# Interface mutations in a minibinder against a STAS/SEC14 domain-containing protein

The target is a STAS/SEC14 domain-containing protein from Thalassotalea.

Target sequence: MNKQFSAHGYCEIEVADNIIYIDAFGPWNEEYFEILHQKLMATRGLVDQNNFGVYLQPKGEAIATVNGVTKHTAFLMQSKVKVVAINLSECDTKFVTKDLCARIYTSCDIKHQFFDDKDQAQAWLGSFIQTVD

Starting binder sequence: MPKPFDLDFDDDDDEDAAEFYELARRAYRLYQEHEELGSDESELYLLLEYAADVGRRVESEDEAKEYLRTLIRLLRIAIEELEEAEEQ

The predicted pose of the binder on its target:
């Protein structure tokens, strides 16, 4: 039996209009990202893989362990996500979370922007996500 | 290259700094006692290297406090995971 730790954190995922909405309550460890990645793989059929975006709302102490960051970065490098909007309005650790997200997304060549308002984040994502086939 | 005991938090908020050093010391002892349990040695050193890198970019007292509390939380998670490994 491989060594396993309890997952720290949880998320809620919804999909609408080619946007994957993620409410993510931190802090996060490697086991959390295993669960997150399984849930994200389940969304592949619900969005156009060539024309989708992610809305991320980190909540609470939205920080991650080093092994968690490594695991998530590897997952994102194999994904087709091109754009992520991050709403920091409910994040208690805005400086650290902003730095963490910027490091991850920049390393994966993923376009990203930070917001304090959901409507502004959605509008920004909409400028990259075409509604026509 | 950061060392575990060379983090210099020379500020007036001694309670958080003392907590950080106490937790870091405990994490290091647990790591030394149980290094076969899990982690290559890199997890703790990578956390401290990340901490030093972010600390160089901190530009305000509020950012410094947020950063220190983040480190404390991550160290507590690391300690908790090492303790879970001991139960096996």
């Amino acid at each position: 039996m491989n060594k396993q730790f309890s997952a720290h954190g949880y998320c809620e995922i919804e999909v609408a209009d080619n946007i994957i909405y993620i409410d993510a309550f931190g802090p996060w460890n490697e086991e959390y990202f295993e669960i997150l990645h399984q849930k994200l793989m389940a969304t592949r059929g619900l969005v156009d893989q060539n024309n989708f975006g992610v809305y991320l709302q980190p909540k609470g102490e939205a920080i991650a362990t080093v092994n968690g960051v490594t695991k998530h970065t590897a997952f994102l490098m194999q994904s087709k996500v091109k754009v992520v909007a991050i709403n920091l309005s409910e994040c208690d650790t805005k400086f650290v979370t902003k730095d963490l997200c910027a490091r991850i997304y920049t390393s994966c060549d993923i376009k990203h922007q930070f917001f304090d308002d959901k409507d502004q984040a959605q509008a920004w994502l909409g400028s990259f996500i075409q509604t026509v086939d | 290259m950061p060392k575990p005991f060379d983090l210099d938090f020379d500020d007036d908020d001694d309670e958080d700094a003392a907590e950080f050093y106490e937790l870091a010391r405990r994490a290091y002892r647990l790591y030394q006692e149980h290094e076969e349990l899990g982690s290559d040695e890199s997890e703790l050193y990578l956390l401290l290297e990340y901490a030093a890198d972010v600390g160089r970019r901190v530009e305000s007292e509020d950012e410094a406090k947020e950063y220190l509390r983040t480190l404390i939380r991550l160290l507590r998670i690391a300690i908790e995971e090492l303790e879970e490994a001991e139960e096996q």

All structures here are computed, and every effect on binding is a prediction drawn from them rather than a measurement.

## Binder helices 3 and 4

Step 1 applies E43D/E81D/E84R to the starting binder. In helix 3, binder Glu43 hydrogen-bonds to target Asn67. In helix 4, binder Glu81 and Glu84 rest on target Phe5, and Glu81 also hydrogen-bonds to target Asn29. Against the starting design, the variant is predicted to bind worse. It has no reliable placement on the target, and the loss cannot be assigned to any one mutation.

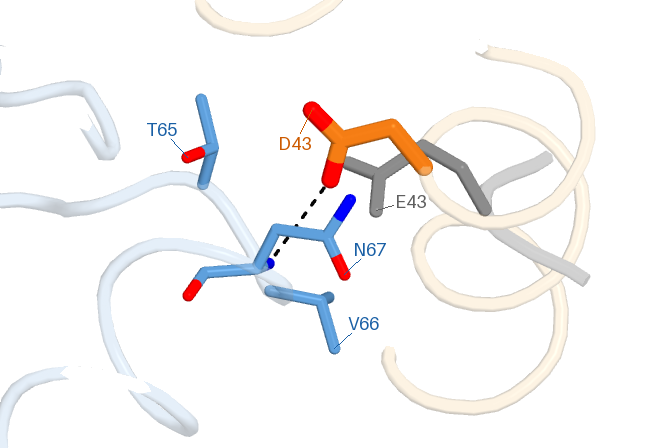
Binder E43D beside target Thr65, Val66 and Asn67, with the old side chain gray, the new one orange and target residues blue. These views use one predicted model apiece and draw its polar contacts as dashes; a bond that most other predictions lack is treated as absent in the text.

Step 2, D53Q, neutralizes a helix 3 aspartate that forms a salt bridge with target Arg103. The variant is expected to bind about equally and is not kept. Binder Gln53 lies against Arg103 and hydrogen-bonds to it, which may make up for the lost charge pair.

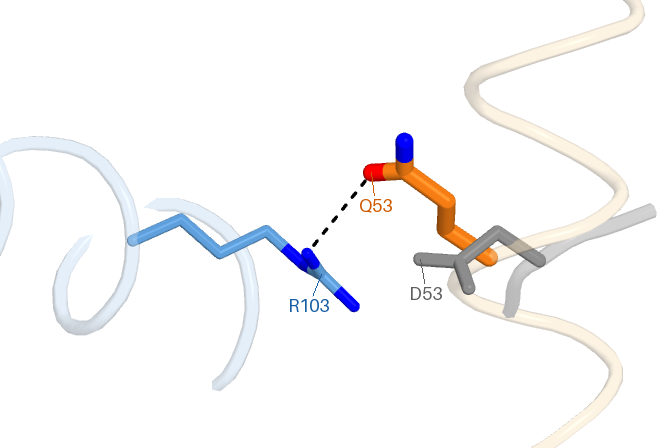
Binder D53Q beside target Arg103.

Step 3, I77Q, replaces a helix 4 isoleucine seated against target His8 and Pro27. The prediction is that binding goes down. No dependable complex emerges, but a polar amide plausibly suits these two rings less well than a branched hydrocarbon does.

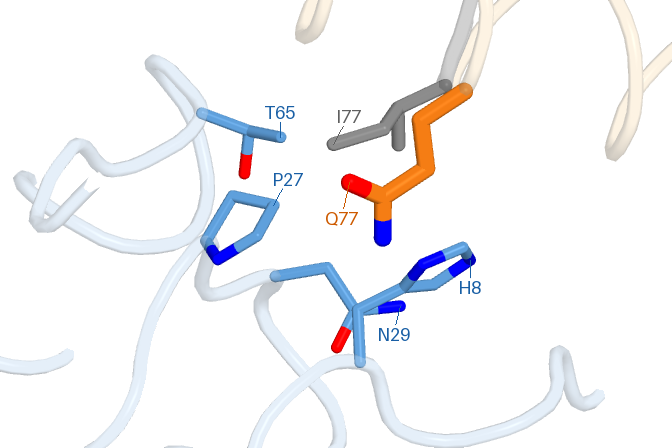
Binder I77Q, overlaid on the earlier design's pose, with target His8, Pro27, Asn29 and Thr65.

Step 4, I77P, alters the same contact with target His8 and Pro27. In its presence, modeled binding appears diminished, and the binder's position is uncertain. Proline lacks isoleucine's reach and may also distort helix 4. Both mutations point to a need for a sizable hydrophobic side chain here.

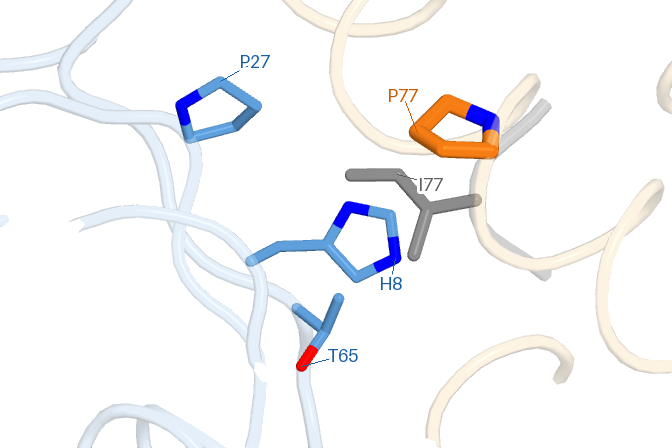
Binder I77P, overlaid on the earlier design's pose, with target His8, Pro27 and Thr65.

Step 5 combines Y50R/V54T/E66S. Binder Tyr50 grazes target Val96, Asp99, Leu100 and Arg103, and binder Val54 touches target Phe95. Binder Glu66 hydrogen-bonds to the backbone of target Lys94, Phe95 and Val96. In silico, the combination should lower affinity. The bound arrangement is unresolved. Serine is probably too short for those backbone bonds, although either accompanying mutation could contribute.

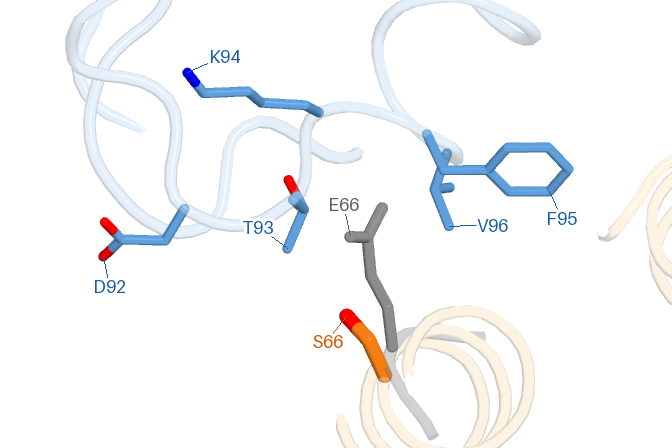
Binder E66S beside the target segment from Asp92 to Val96.

Step 6, R73H, changes a helix 4 arginine that lies along target Pro27 and Ile63 and forms a salt bridge with target Glu61. Relative to the running best, still the starting design, predicted binding deteriorates. The new contacts cannot be read with confidence, but histidine, shorter and mostly neutral, is unlikely to sustain the salt bridge.

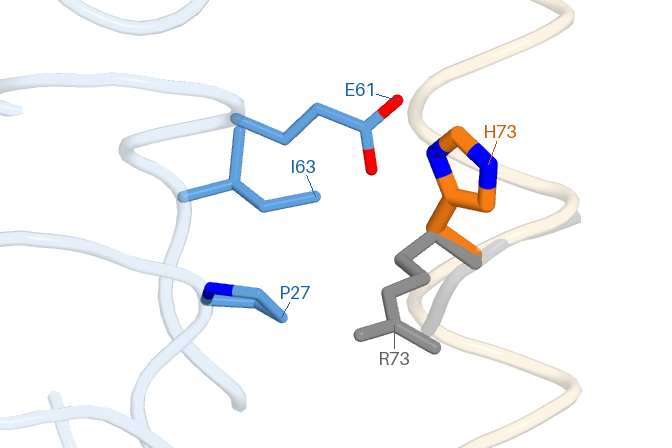
Binder R73H with target Pro27, Glu61 and Ile63.

## The target helix from Lys94 to Arg103

Step 7, E66D, shortens the binder glutamate that touches target Thr93 and Phe95 and bonds to the backbone where this target helix begins. Compared with the running best, the computed result is worse, with no settled binding geometry. Glutamate probably caps the exposed amide groups of the helix's first turn. Aspartate keeps the charge but, like serine, may lack the reach.

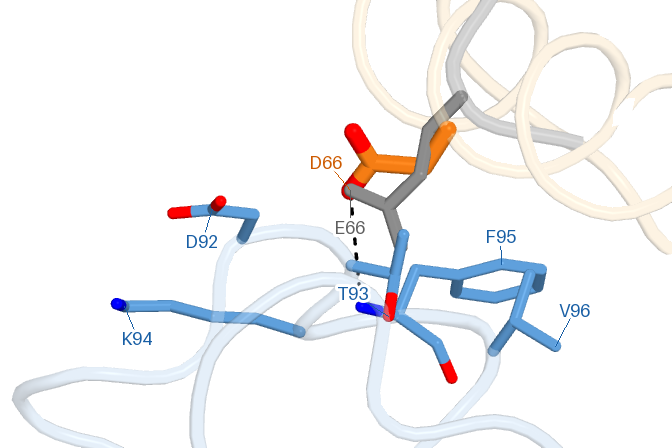
Binder E66D with target Asp92, Thr93, Lys94, Phe95 and Val96.

Step 8, R57K, exchanges a helix 3 arginine that pairs with target Asp99 while lying near the like charge of target Arg103. The variant is predicted to bind better and becomes the running best. Binder Lys57 keeps the salt bridge and adds contact with target Phe95. It remains close to Arg103, so the added packing is a likelier explanation than relief of repulsion.

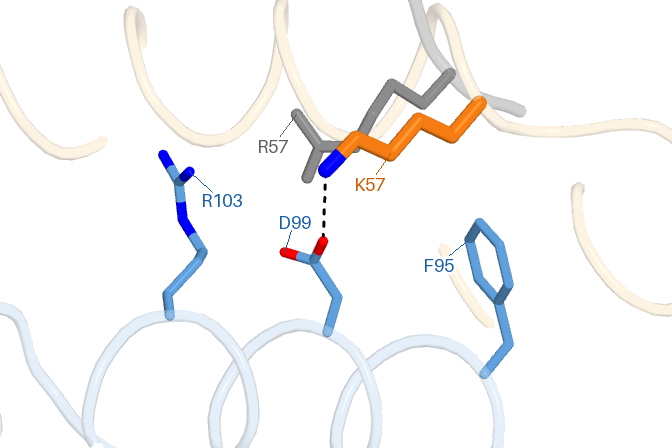
Binder R57K with target Phe95, Asp99 and Arg103.

Step 9, E63D, trims a helix 4 glutamate that leans on target Phe95. The prediction here is that binding falls sharply. The model offers no trustworthy complex. The missing methylene may matter for covering the aromatic ring, and aspartate favors helices less, though the original contact hardly accounts for so large a loss.

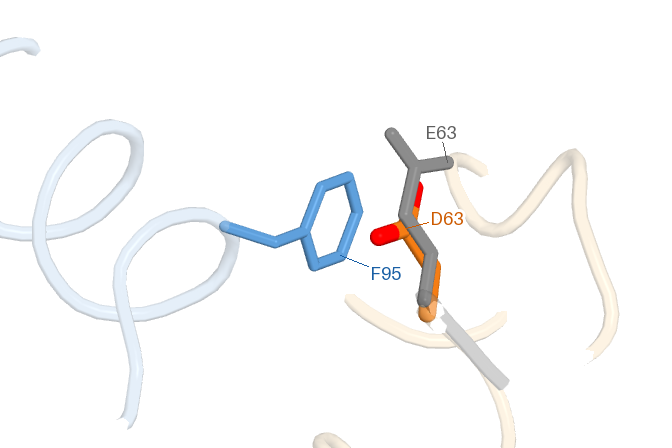
Binder E63D beside target Phe95.

Step 10, D53Y, puts an aromatic ring in place of the binder aspartate paired with target Arg103. With this mutation present, computed binding appears diminished, and the docking is ill defined. Since neutral glutamine is tolerated, tyrosine's bulk or shape is a more likely cause than the loss of charge alone.

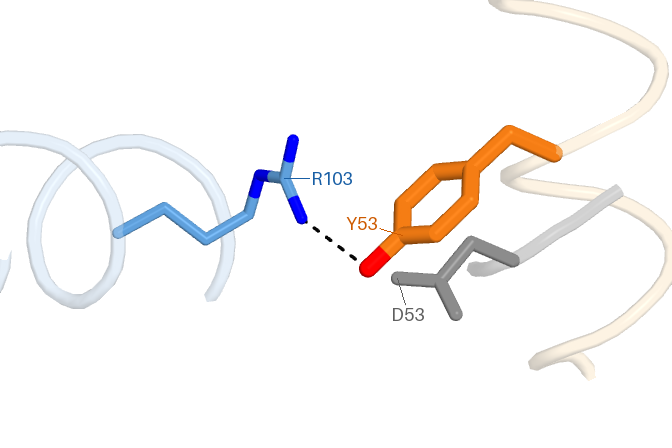
Binder D53Y beside target Arg103.

Step 11, T70S, removes a methyl group from a helix 4 threonine that contacts target Ile63 and Val96. In silico, it should raise affinity, and it is carried forward with R57K. Binder Ser70 touches the same target residues, so the contacts do not explain the gain. A smaller side chain may simply fit this spot more easily.

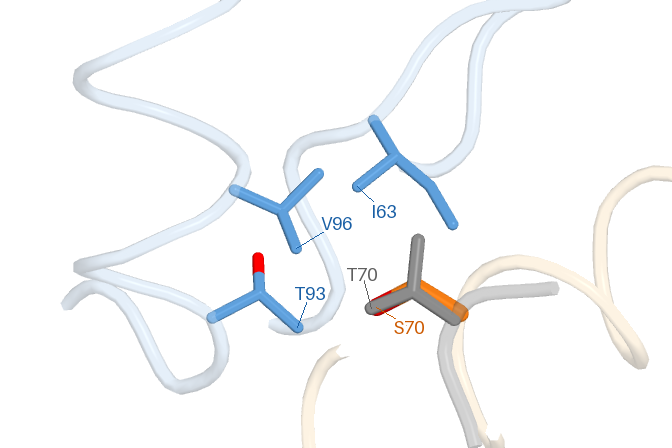
Binder T70S with target Ile63, Thr93 and Val96.

## The target's Ile63 loop and the neighboring helix

Step 12, R73P, returns to the binder arginine that meets target Pro27, Glu61 and Ile63. Relative to the running best, modeled binding deteriorates. Binder Pro73 still touches these residues but forms no salt bridge. Among other shifts, binder Glu66 loses its backbone bond to target Val96, while binder Glu43 gains one to target Val66. As with histidine, the missing charge is a plausible cause, perhaps compounded by strain in the helix.

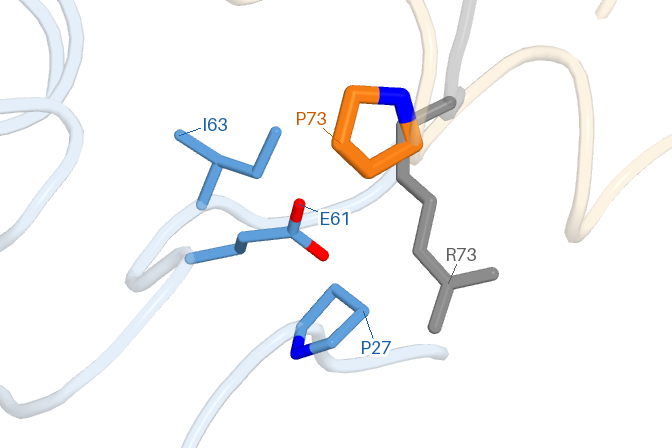
Binder R73P with target Pro27, Glu61 and Ile63.

Step 13, L74E, introduces a charge where a helix 4 leucine nestles against target Ile63, Ala64 and Thr65. With the running best as reference, predicted binding is far worse. No convincing bound structure is found. Burying a carboxylate on this largely nonpolar loop would probably strip it of water without supplying a countercharge.

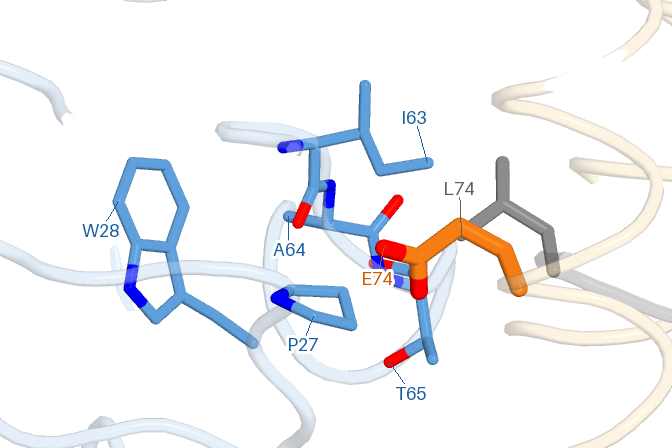
Binder L74E, overlaid on the earlier design's pose, with target Pro27, Trp28, Ile63, Ala64 and Thr65.

Step 14, D53E, lengthens the binder's acidic partner for target Arg103. The variant is expected to bind about equally, so aspartate stays. Binder Glu53 retains the salt bridge and also lies against the arginine. The position seems to accept acids or amides of modest size.

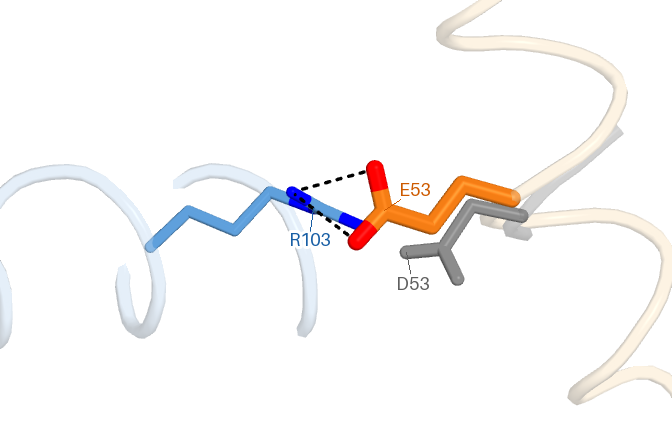
Binder D53E beside target Arg103.

Step 15, E63V, substitutes a branched hydrophobic residue for the binder glutamate on target Phe95. The computed call is that binding goes down. Binder Val63 still touches the ring, but binder Val54 and Val58 lose contact with it, and binder Lys57 loses its salt bridge to target Asp99. Together with E63D, this suggests that glutamate's length helps seat the surrounding residues.

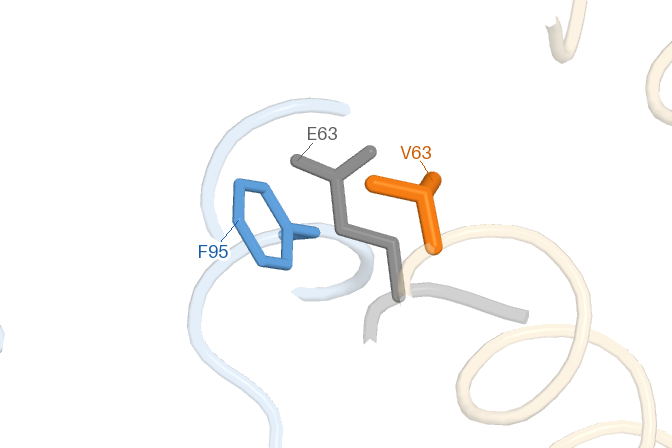
Binder E63V beside target Phe95.

Step 16, Y67V, replaces a helix 4 tyrosine that only brushes target Phe95 and Val96. In its presence, modeled binding appears enhanced, and it joins R57K/T70S in the running best. Binder Val67 sits against both residues. Binder Tyr50 gains contact with target Leu100, and binder Val54 shifts from target Phe95 to Asp99. The compact side chain may let the binder settle more snugly around the target helix.

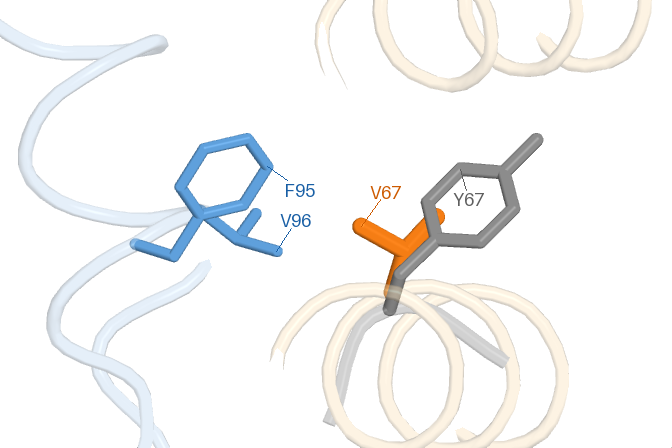
Binder Y67V with target Phe95 and Val96.

## The end of binder helix 4 and the adjoining edge

Step 17 combines L46R/E80H/E81R. Binder Leu46 touches target Val66, and binder Glu80 hydrogen-bonds to target His8. Binder Glu81 contacts target Phe5 and Asn29, close to the like charge of target Glu31. In silico, the combination should raise affinity, and all three mutations are carried forward.

Binder Arg46 keeps the Val66 contact and adds a hydrogen bond to target Asn67, while binder His80 both bonds to and rests against target His8. Binder Arg81 stays on target Phe5 and forms salt bridges with target Glu30 and Glu31. Elsewhere, binder Glu84 gains a backbone bond to target Ser6. Turning repulsion into attraction at binder position 81 is a plausible source of the gain, but no variant isolates it.

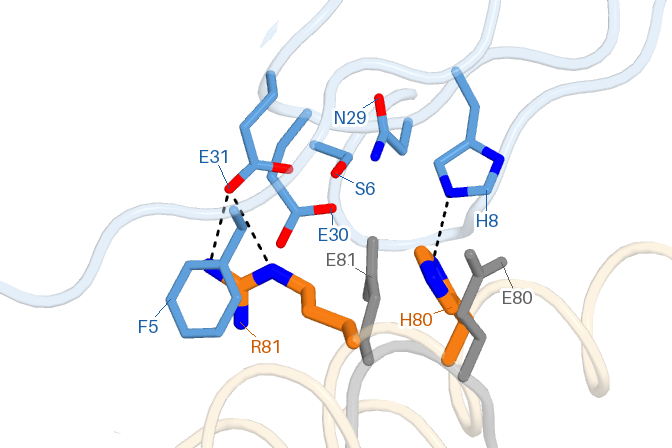
Binder E80H/E81R with target Phe5, Ser6, His8, Asn29, Glu30 and Glu31.

Step 18, H80E, reverts the binder histidine that engages target His8. Relative to the running best, predicted binding is essentially unchanged, and histidine is retained. Binder Glu80 preserves the hydrogen bond without the packing. The preceding gain therefore probably comes from L46R, E81R or both.

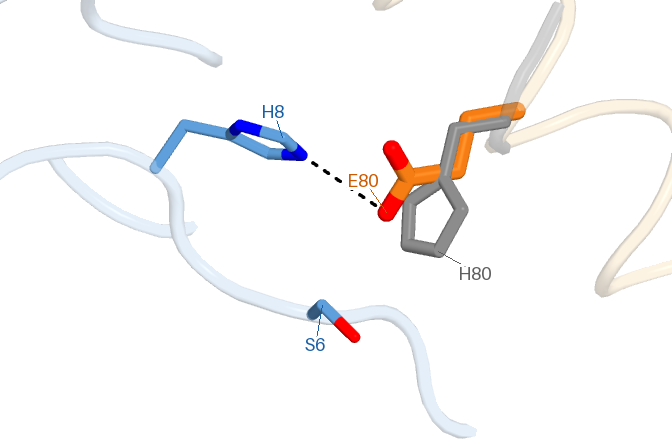
Binder H80E with target Ser6 and His8.

Step 19, E86L, changes a helix 4 glutamate that has no persistent contact with the target. Against the running best, computed binding is about equivalent, and the mutation is not adopted. Binder Leu86 likewise has no lasting partner, which probably explains the result. Binder Ala85 and Gln88 pick up contacts with target Lys3 and Gln4, respectively, without evident benefit.

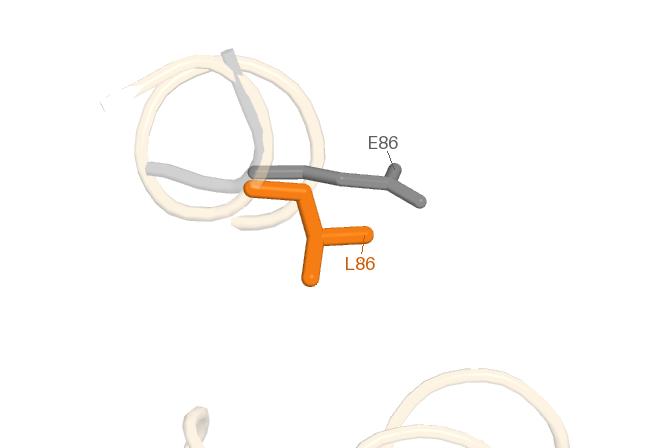
Binder E86L, with no target residue near enough to be drawn.

## The interface as a whole

The best design is the one from step 17, carrying L46R/R57K/Y67V/T70S/E80H/E81R. It is predicted to bind far better than the starting design, and its interface is modeled with confidence.

Final binder sequence: MPKPFDLDFDDDDDEDAAEFYELARRAYRLYQEHEELGSDESELYRLLEYAADVGRKVESEDEAKEVLRSLIRLLRIAIHRLEEAEEQ

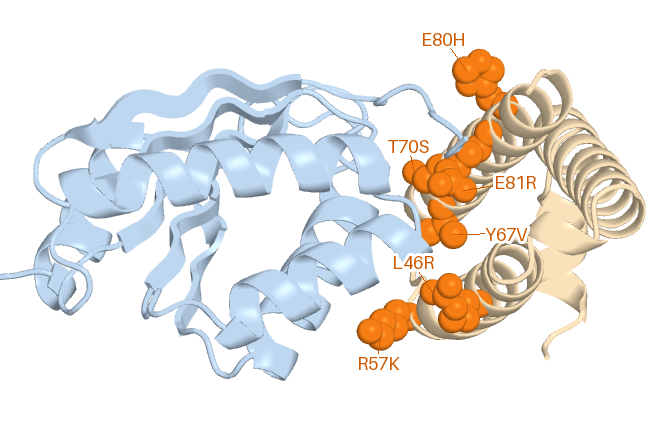
The final complex, with the target pale blue, the binder pale orange and side chains that differ from the start as orange spheres.

The predictions favor an interface carried mainly by binder helix 4. Hydrophobic Leu74 and Ile77 on the binder cover the target surface formed by His8, Pro27 and Ile63 to Thr65. Binder Arg73 supplies a long, positive side chain for target Glu61. Binder positions 63 and 66 both favor glutamate, one lying on target Phe95 and the other reaching the backbone of target Lys94 to Val96. Among these anchors, compact residues are preferred, with valine at binder position 67 and serine at 70.

Around this core, the models favor complementary charges and hydrogen bonds. Binder Lys57 faces target Asp99, and an acid or glutamine at binder position 53 faces target Arg103. Binder Arg46 and Arg81, supported only in combination, address target Asn67 and the acidic target pair Glu30 and Glu31, respectively. Binder position 80 accepts histidine or glutamate, and 86 accepts glutamate or leucine.

The predictions disfavor polar or charged replacements for the binder's hydrophobic anchors, proline within the contacting stretch of helix 4, shorter side chains at binder positions 63, 66 and 73, and a bulky aromatic ring at binder position 53.